# Mutations in a helical minibinder against ThiS

The target was the thiamine biosynthesis protein ThiS from a Hadesarchaea archaeon. The site spanned strands and adjoining loops, where nonpolar side chains lay among arginines and glutamates.

Target sequence: MWFTSSPPWGEGRMRVRVRVLEELEEREVELPEGSTVRELLSALGLREGIVVVRERRVLREEERLAEGDRVRILPVAIGG

Starting 80-residue minibinder: HRESGGDMEEVRREFREAFRELFRALRAMARAEERRRREEGGEEKRSEEVEEIAEELLKLMDEYDEFIRREYERRRKRRQ

Predicted complex (target, then binder):
């Protein structure tokens, strides 16, 4: 099965809802399925020293995300 | 009558400092645990202190989130 630019089933792609501290609005970020926190941060242009939280747990950079995940991001280097 | 825009920036700065301190402590403890694991080969795990710091971070996130939302609502209601 080949990936197309807009697969109707979302195969190979997933969407993660992200809320950055200080922002009221949630963003939706599309990533390749199986992407990790590190890849999410890269897609957002965020640097090291960032805390990503899902529900009530701090995630490590290598942890995988899933379709429909909601995370909050603490950019420790805000103001720097 | 004065606007309190300066007060909001002060509070944001205080929250950012608190976040930075907690995150720095969390990283320092995680690095110390990793170093011990490499030197001793043990798998002695993350302590209750690491979990406590993460919990404090989550509480601070919730407080900041509520503060930001309240401030936006106050500004919307304000004339001038």
């Amino acid at each position: 099965m080949w990936f197309t630019s807009s697969p109707p089933w979302g195969e190979g792609r997933m969407r993660v809802r992200v809320r950055v501290l200080e922002e009221l609005e949630e963003r939706e970020v599309e990533l390749p399925e199986g992407s990790t926190v590190r890849e999410l941060l890269s897609a957002l242009g965020l640097r090291e020293g960032i805390v990503v939280v899902r529900e009530r747990r701090v995630l490590r950079e290598e942890e995988r995300l899933a379709e429909g995940d909601r995370v909050r991001i603490l950019p420790v280097a805000i103001g720097g | 009558h004065r606007e309190s825009g300066g007060d909001m920036e002060e509070v944001r700065r205080e929250f950012r400092e608190a976040f930075r301190e907690l995150f720095r402590a969390l990283r320092a403890m995680a690095r110390a645990e990793e170093r011990r694991r490499r030197e001793e080969g043990g798998e002695e795990k993350r302590s209750e202190e690491v979990e406590e710091i993460a919990e404090e971070l989550l509480k601070l996130m919730d407080e900041y989130d509520e503060f930001i939302r309240r401030e936006y609502e106050r500004r919307r209601k304000r004339r001038q």

All structures and outcomes here were computed, and none was measured in an experiment. Every mutation was in the binder, and each mutant was built on and compared with the running best, initially the starting design.

## 1. R20W/F23R

R20W/F23R, in helix 1, left predicted binding about the same. Neither the starting design nor the mutant could be placed reliably on the target, so contacts offered no explanation.

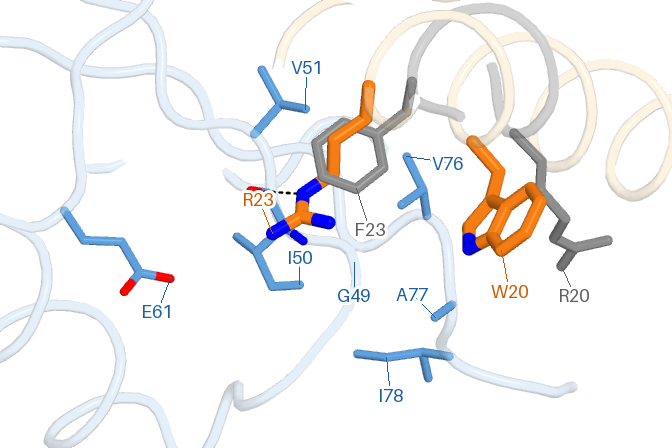
R20W and F23R are shown with target G49, I50, V51 and V76, with old side chains gray, new ones orange and target residues blue. These views use one predicted model apiece and draw its polar contacts as dashes; the text counts only contacts that most of the models share.

## 2. F19V/L58I/Y64F

Predicted binding was also little changed by F19V/L58I/Y64F. Shrinking a nonpolar side chain in helix 1, while reshaping another and removing a hydroxyl in helix 2, left the pose uncertain.

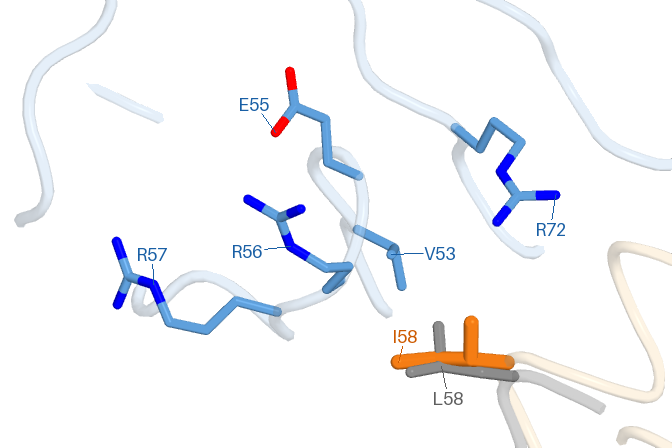
L58I is shown with target V53, R56 and R72.

## 3. D65W

D65W, in helix 2, weakened predicted binding. A bulky ring replaced a small acid, but without a reliable pose for either design, the cause was unclear. The starting design remained the running best.

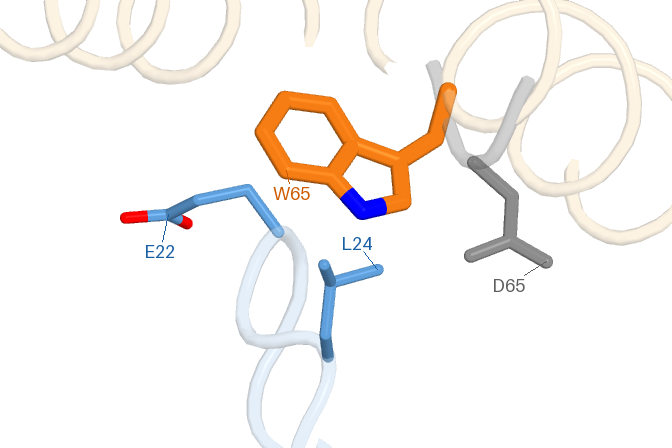
D65W is shown with target E22 and L24, with the old binder overlaid on the new pose.

## 4. L58V

L58V strengthened predicted binding and became the running best. The binder now had a well-defined pose, with its V58, in helix 2, resting against target V53 and R56. The shorter valine may have fitted this space more easily than leucine.

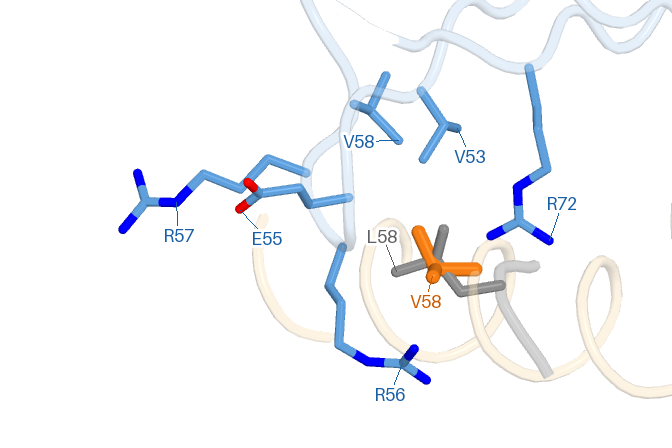
L58V is shown with target V53, R56 and R72.

## 5. V58E

Predicted binding was weaker with V58E, so valine stayed. The pose became uncertain again, plausibly because a longer, charged side chain could not reproduce valine's packing against target V53 and R56, even with arginine nearby.

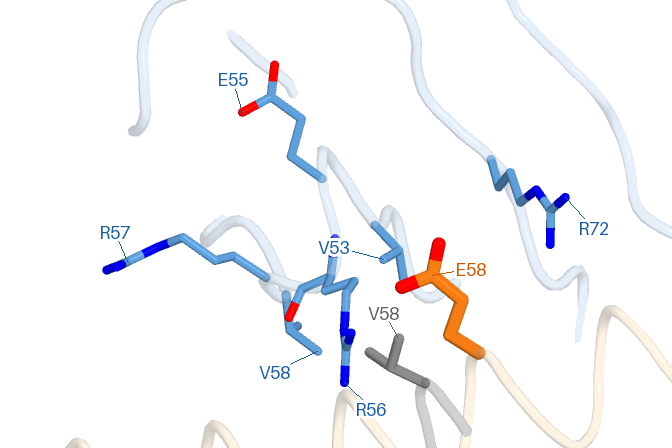
V58E is shown among target V53, E55, R56 and R72.

## 6. Y64F/R69Y

Y64F/R69Y, in helix 2, made predicted binding far weaker and left no reliable pose. Binder Y64 had packed against target L21 and E22 and hydrogen-bonded to the latter, while binder R69 had sat near the like-charged target R19. Losing the Y64 hydroxyl may have outweighed any relief of repulsion, although the mutations were not separated.

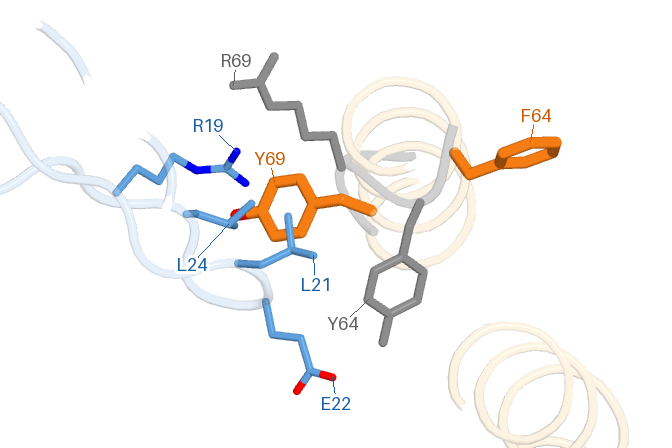
Y64F/R69Y is overlaid on the earlier pose, with target R19, L21, E22 and L24.

## 7. A54N

A54N, in helix 2, gave stronger predicted binding and was kept. Alanine had only packed against target V58. Asparagine lay against target R57 and V58 and hydrogen-bonded to the backbone of target R56 and V58, probably anchoring the helix to that loop. Other contacts rearranged: binder L26 reached target V58 and binder E55 formed a salt bridge with target R56, while binder V58 left target V53.

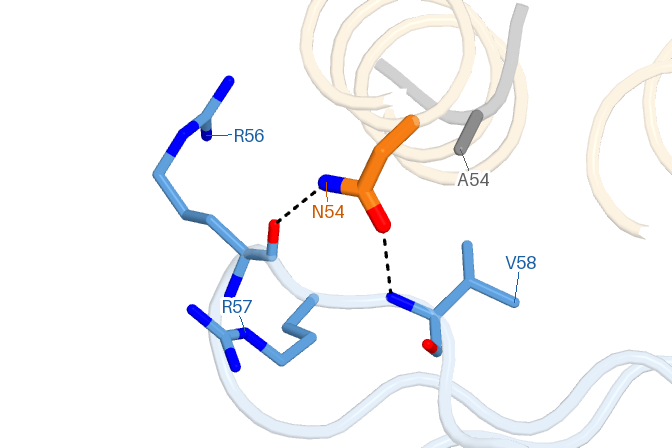
A54N is shown beside target R56, R57 and V58.

## 8. E34F/L57F

E34F/L57F made no appreciable difference to predicted binding and was dropped. Binder position 34, in helix 1, had no consistent target contact with either side chain. In helix 2, F57 added target V51 and L74 to leucine's contact with target V58, yet the broader packing brought no net gain.

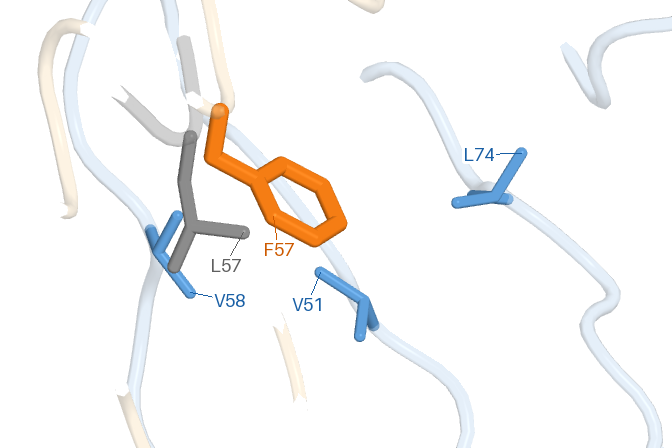
L57F is shown with target V51, V58 and L74.

## 9. N54A/L57R/Y64N

Predicted binding fell sharply with N54A/L57R/Y64N, and the binder could no longer be placed with confidence. Alanine lacked the amide that had bound the target backbone. Polar side chains also replaced binder L57, which had covered target V58, and binder Y64, which had covered target L21 and L74. Any of these changes could have contributed.

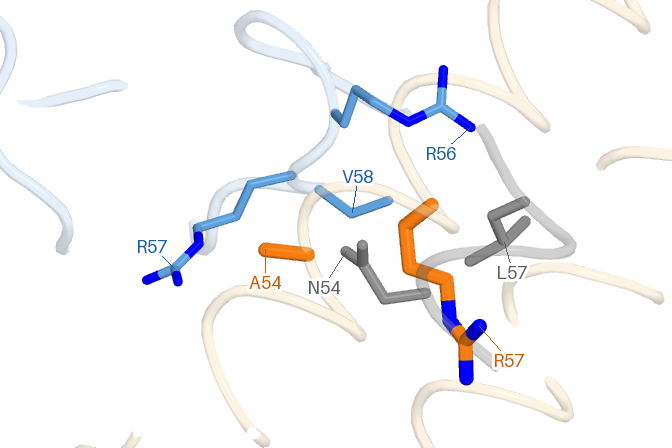
N54A and L57R are overlaid on the earlier pose, with target R56, R57 and V58.

## 10. R20K/A30W

R20K/A30W, in helix 1, made predicted binding far stronger and became the running best. Binder A30 had only grazed target R60, whereas W30 packed against target V58 and R60, and binder E33 gained a salt bridge to that arginine. Binder R20 had rested on target V76, while K20 only brushed target A77, I78 and G79. The broad tryptophan ring plausibly filled a gap, but neither mutation was tested alone.

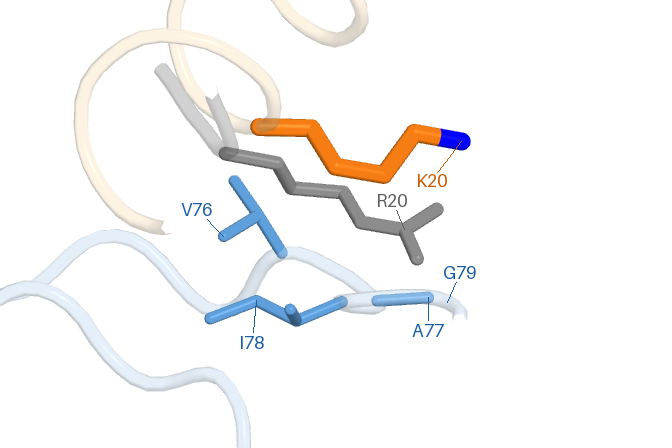
R20K is shown with target V76, A77, I78 and G79.

## 11. E33L/N54Q/D62N

With E33L/N54Q/D62N, predicted binding was far weaker, and the pose shifted. Binder L33 lost the salt bridge to target R60. In helix 2, N62 made a hydrogen bond to target R72 in place of salt bridges to target R56 and R72. The longer binder Q54 still bonded to the target backbone at V58, but not at R56. Removing acids that faced arginines was a likely cost, though it was not isolated.

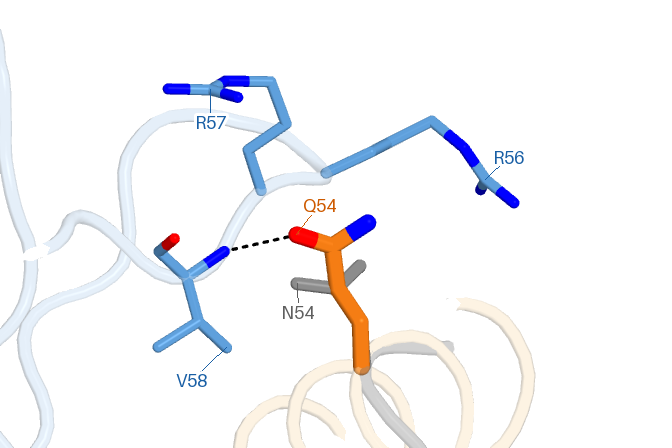
N54Q is shown beside target R56, R57 and V58.

## 12. K59R

K59R, in helix 2, left predicted binding essentially unchanged and was not kept. Both side chains were positive and made only glancing contact with target R56.

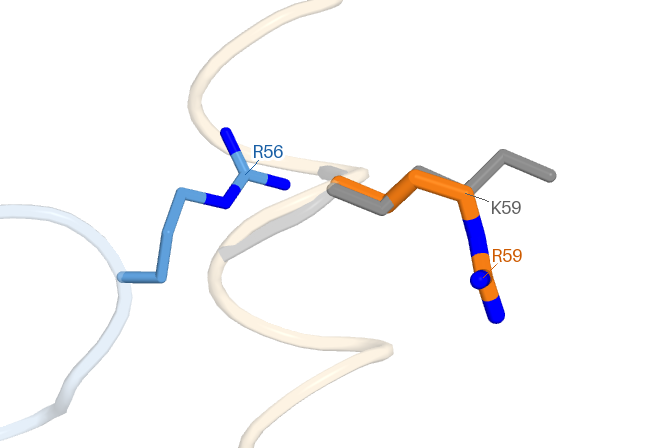
K59R is shown with target R56.

## 13. E33W

E33W resulted in weaker predicted binding. Tryptophan lay against target V58, L59 and R60, but the salt bridge to target R60 was gone. The pose also shifted, taking binder F19 off target L74 and binder F23 off target I50 and V51. Charge pairing appeared to suit this position better than bulk.

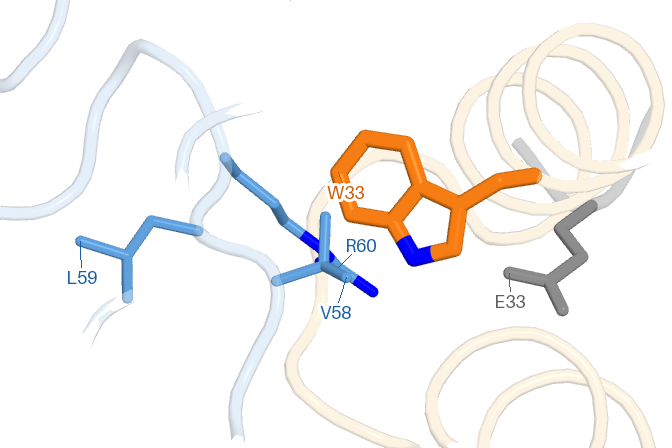
E33W is shown with target V58, L59 and R60, with the old binder overlaid on the new pose.

## 14. M61L

Predicted binding held steady with M61L, in helix 2, and methionine was retained. Both side chains contacted target L21, V53 and R72, with leucine trading target V51 for L74. This patch seemed to accept either medium-sized nonpolar residue.

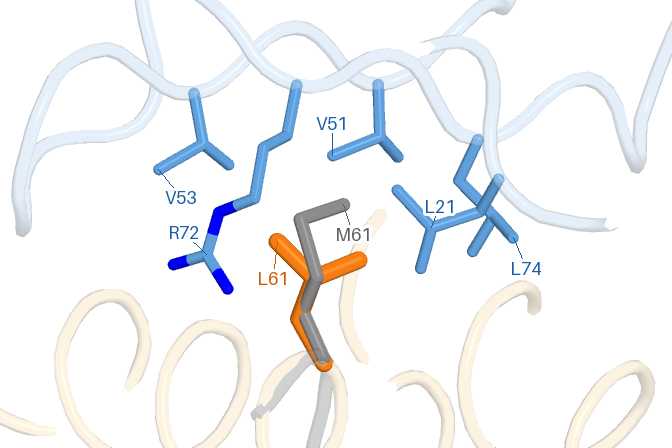
M61L is shown among target L21, V51, V53, R72 and L74.

## 15. V58F/M61Y/R69Y

V58F/M61Y/R69Y greatly weakened predicted binding. Binder F58 added target V53 to valine's contact with target R56. Binder Y61 gave up target V51 and V53 and reached target L74, which binder Y64 lost. Binder Y69 skimmed target L24, whereas arginine had been near target R19. The rings at positions 58 and 61 may have crowded the interface, but the contacts did not clearly explain so large a loss.

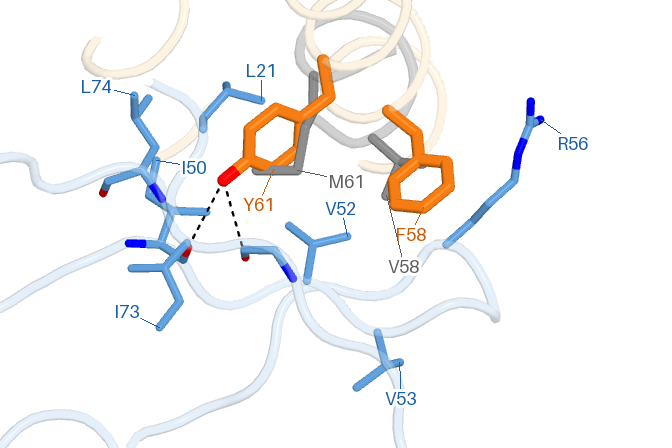
V58F and M61Y are shown with target L21, V53, R56, R72 and L74.

## 16. F19L/D65E/R69I

F19L/D65E/R69I produced stronger predicted binding and was carried forward. Binder L19 rested on target L74, as phenylalanine had. Binder E65 preserved aspartate's salt bridges to target R19 and R72, and its longer chain also reached target L21. Binder I69 scarcely met target L24, but the positive charge near target R19 was gone. Added packing and reduced repulsion may both have helped.

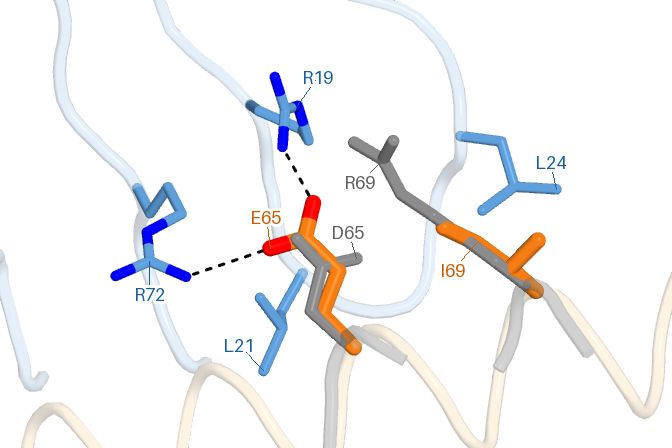
D65E and R69I are shown with target R19, L21, L24 and R72.

## 17. R27L/I69R

Predicted binding was weaker with R27L/I69R. In helix 1, R27 had only brushed target E48 and G49, whereas L27 packed against target G49 and V51. Among the accompanying rearrangements, binder K20 left target I78 for a salt bridge with target E22, and binder L19 lost target L74. Binder position 69 still just grazed target L24. Either the rearrangement or the restored positive charge could have been responsible.

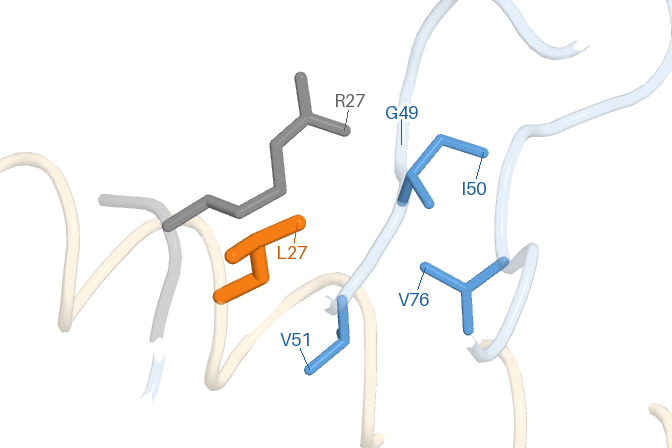
R27L is shown with target G49, I50, V51 and V76, with the old binder overlaid on the new pose.

## The best design and what the predictions favored

Mutant 16 was the best overall, carrying F19L/R20K/A30W/A54N/L58V/D65E/R69I. Its interface was modelled with confidence, and its predicted binding was far stronger than that of the starting design.

Final sequence: HRESGGDMEEVRREFREALKELFRALRAMWRAEERRRREEGGEEKRSEEVEEINEELVKLMDEYEEFIIREYERRRKRRQ

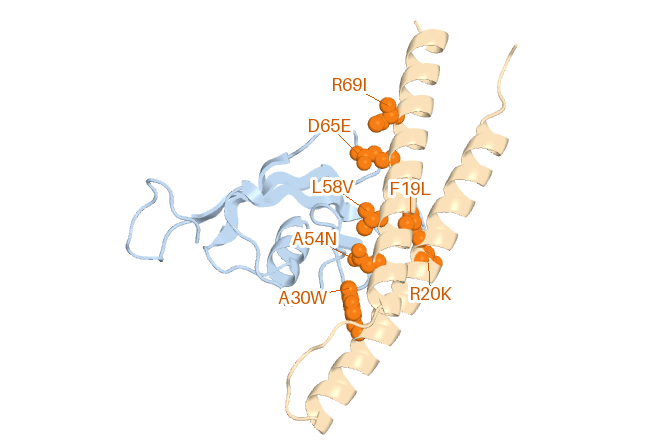
The whole final complex is shown with the target pale blue, the binder pale orange and side chains that differ from the start as orange spheres.

The predictions favored a nonpolar face built from both helices. In helix 1, L19 met target L74, F23 covered target G49 through V51, and F23, L26 and the large W30 gathered around target V58. In helix 2, the preference was for a compact valine at 58 against target V53, methionine or leucine at 61, and leucine or phenylalanine at 57. Binder I68 and Y72 extended this face to target L24.

Around that face, the favored side chains were polar and matched to their partners. Binder N54 hydrogen-bonded to the target loop backbone, and binder Y64 combined packing with a hydrogen bond to target E22, which also paired with binder R16. Binder acids faced the target's arginines: E33 with target R60, D62 with target R56 and R72, and E65 with target R19 and R72.

Single mutations argued against glutamate at binder position 58 and tryptophan at 33 or 65. Less directly, combined mutations suggested avoiding neutral replacements for these acids, loss of the Y64 hydroxyl, aromatic rings at 58 and 61, and positive charge at 69. Overall, the predictions favored matched size and charge over simply adding contact.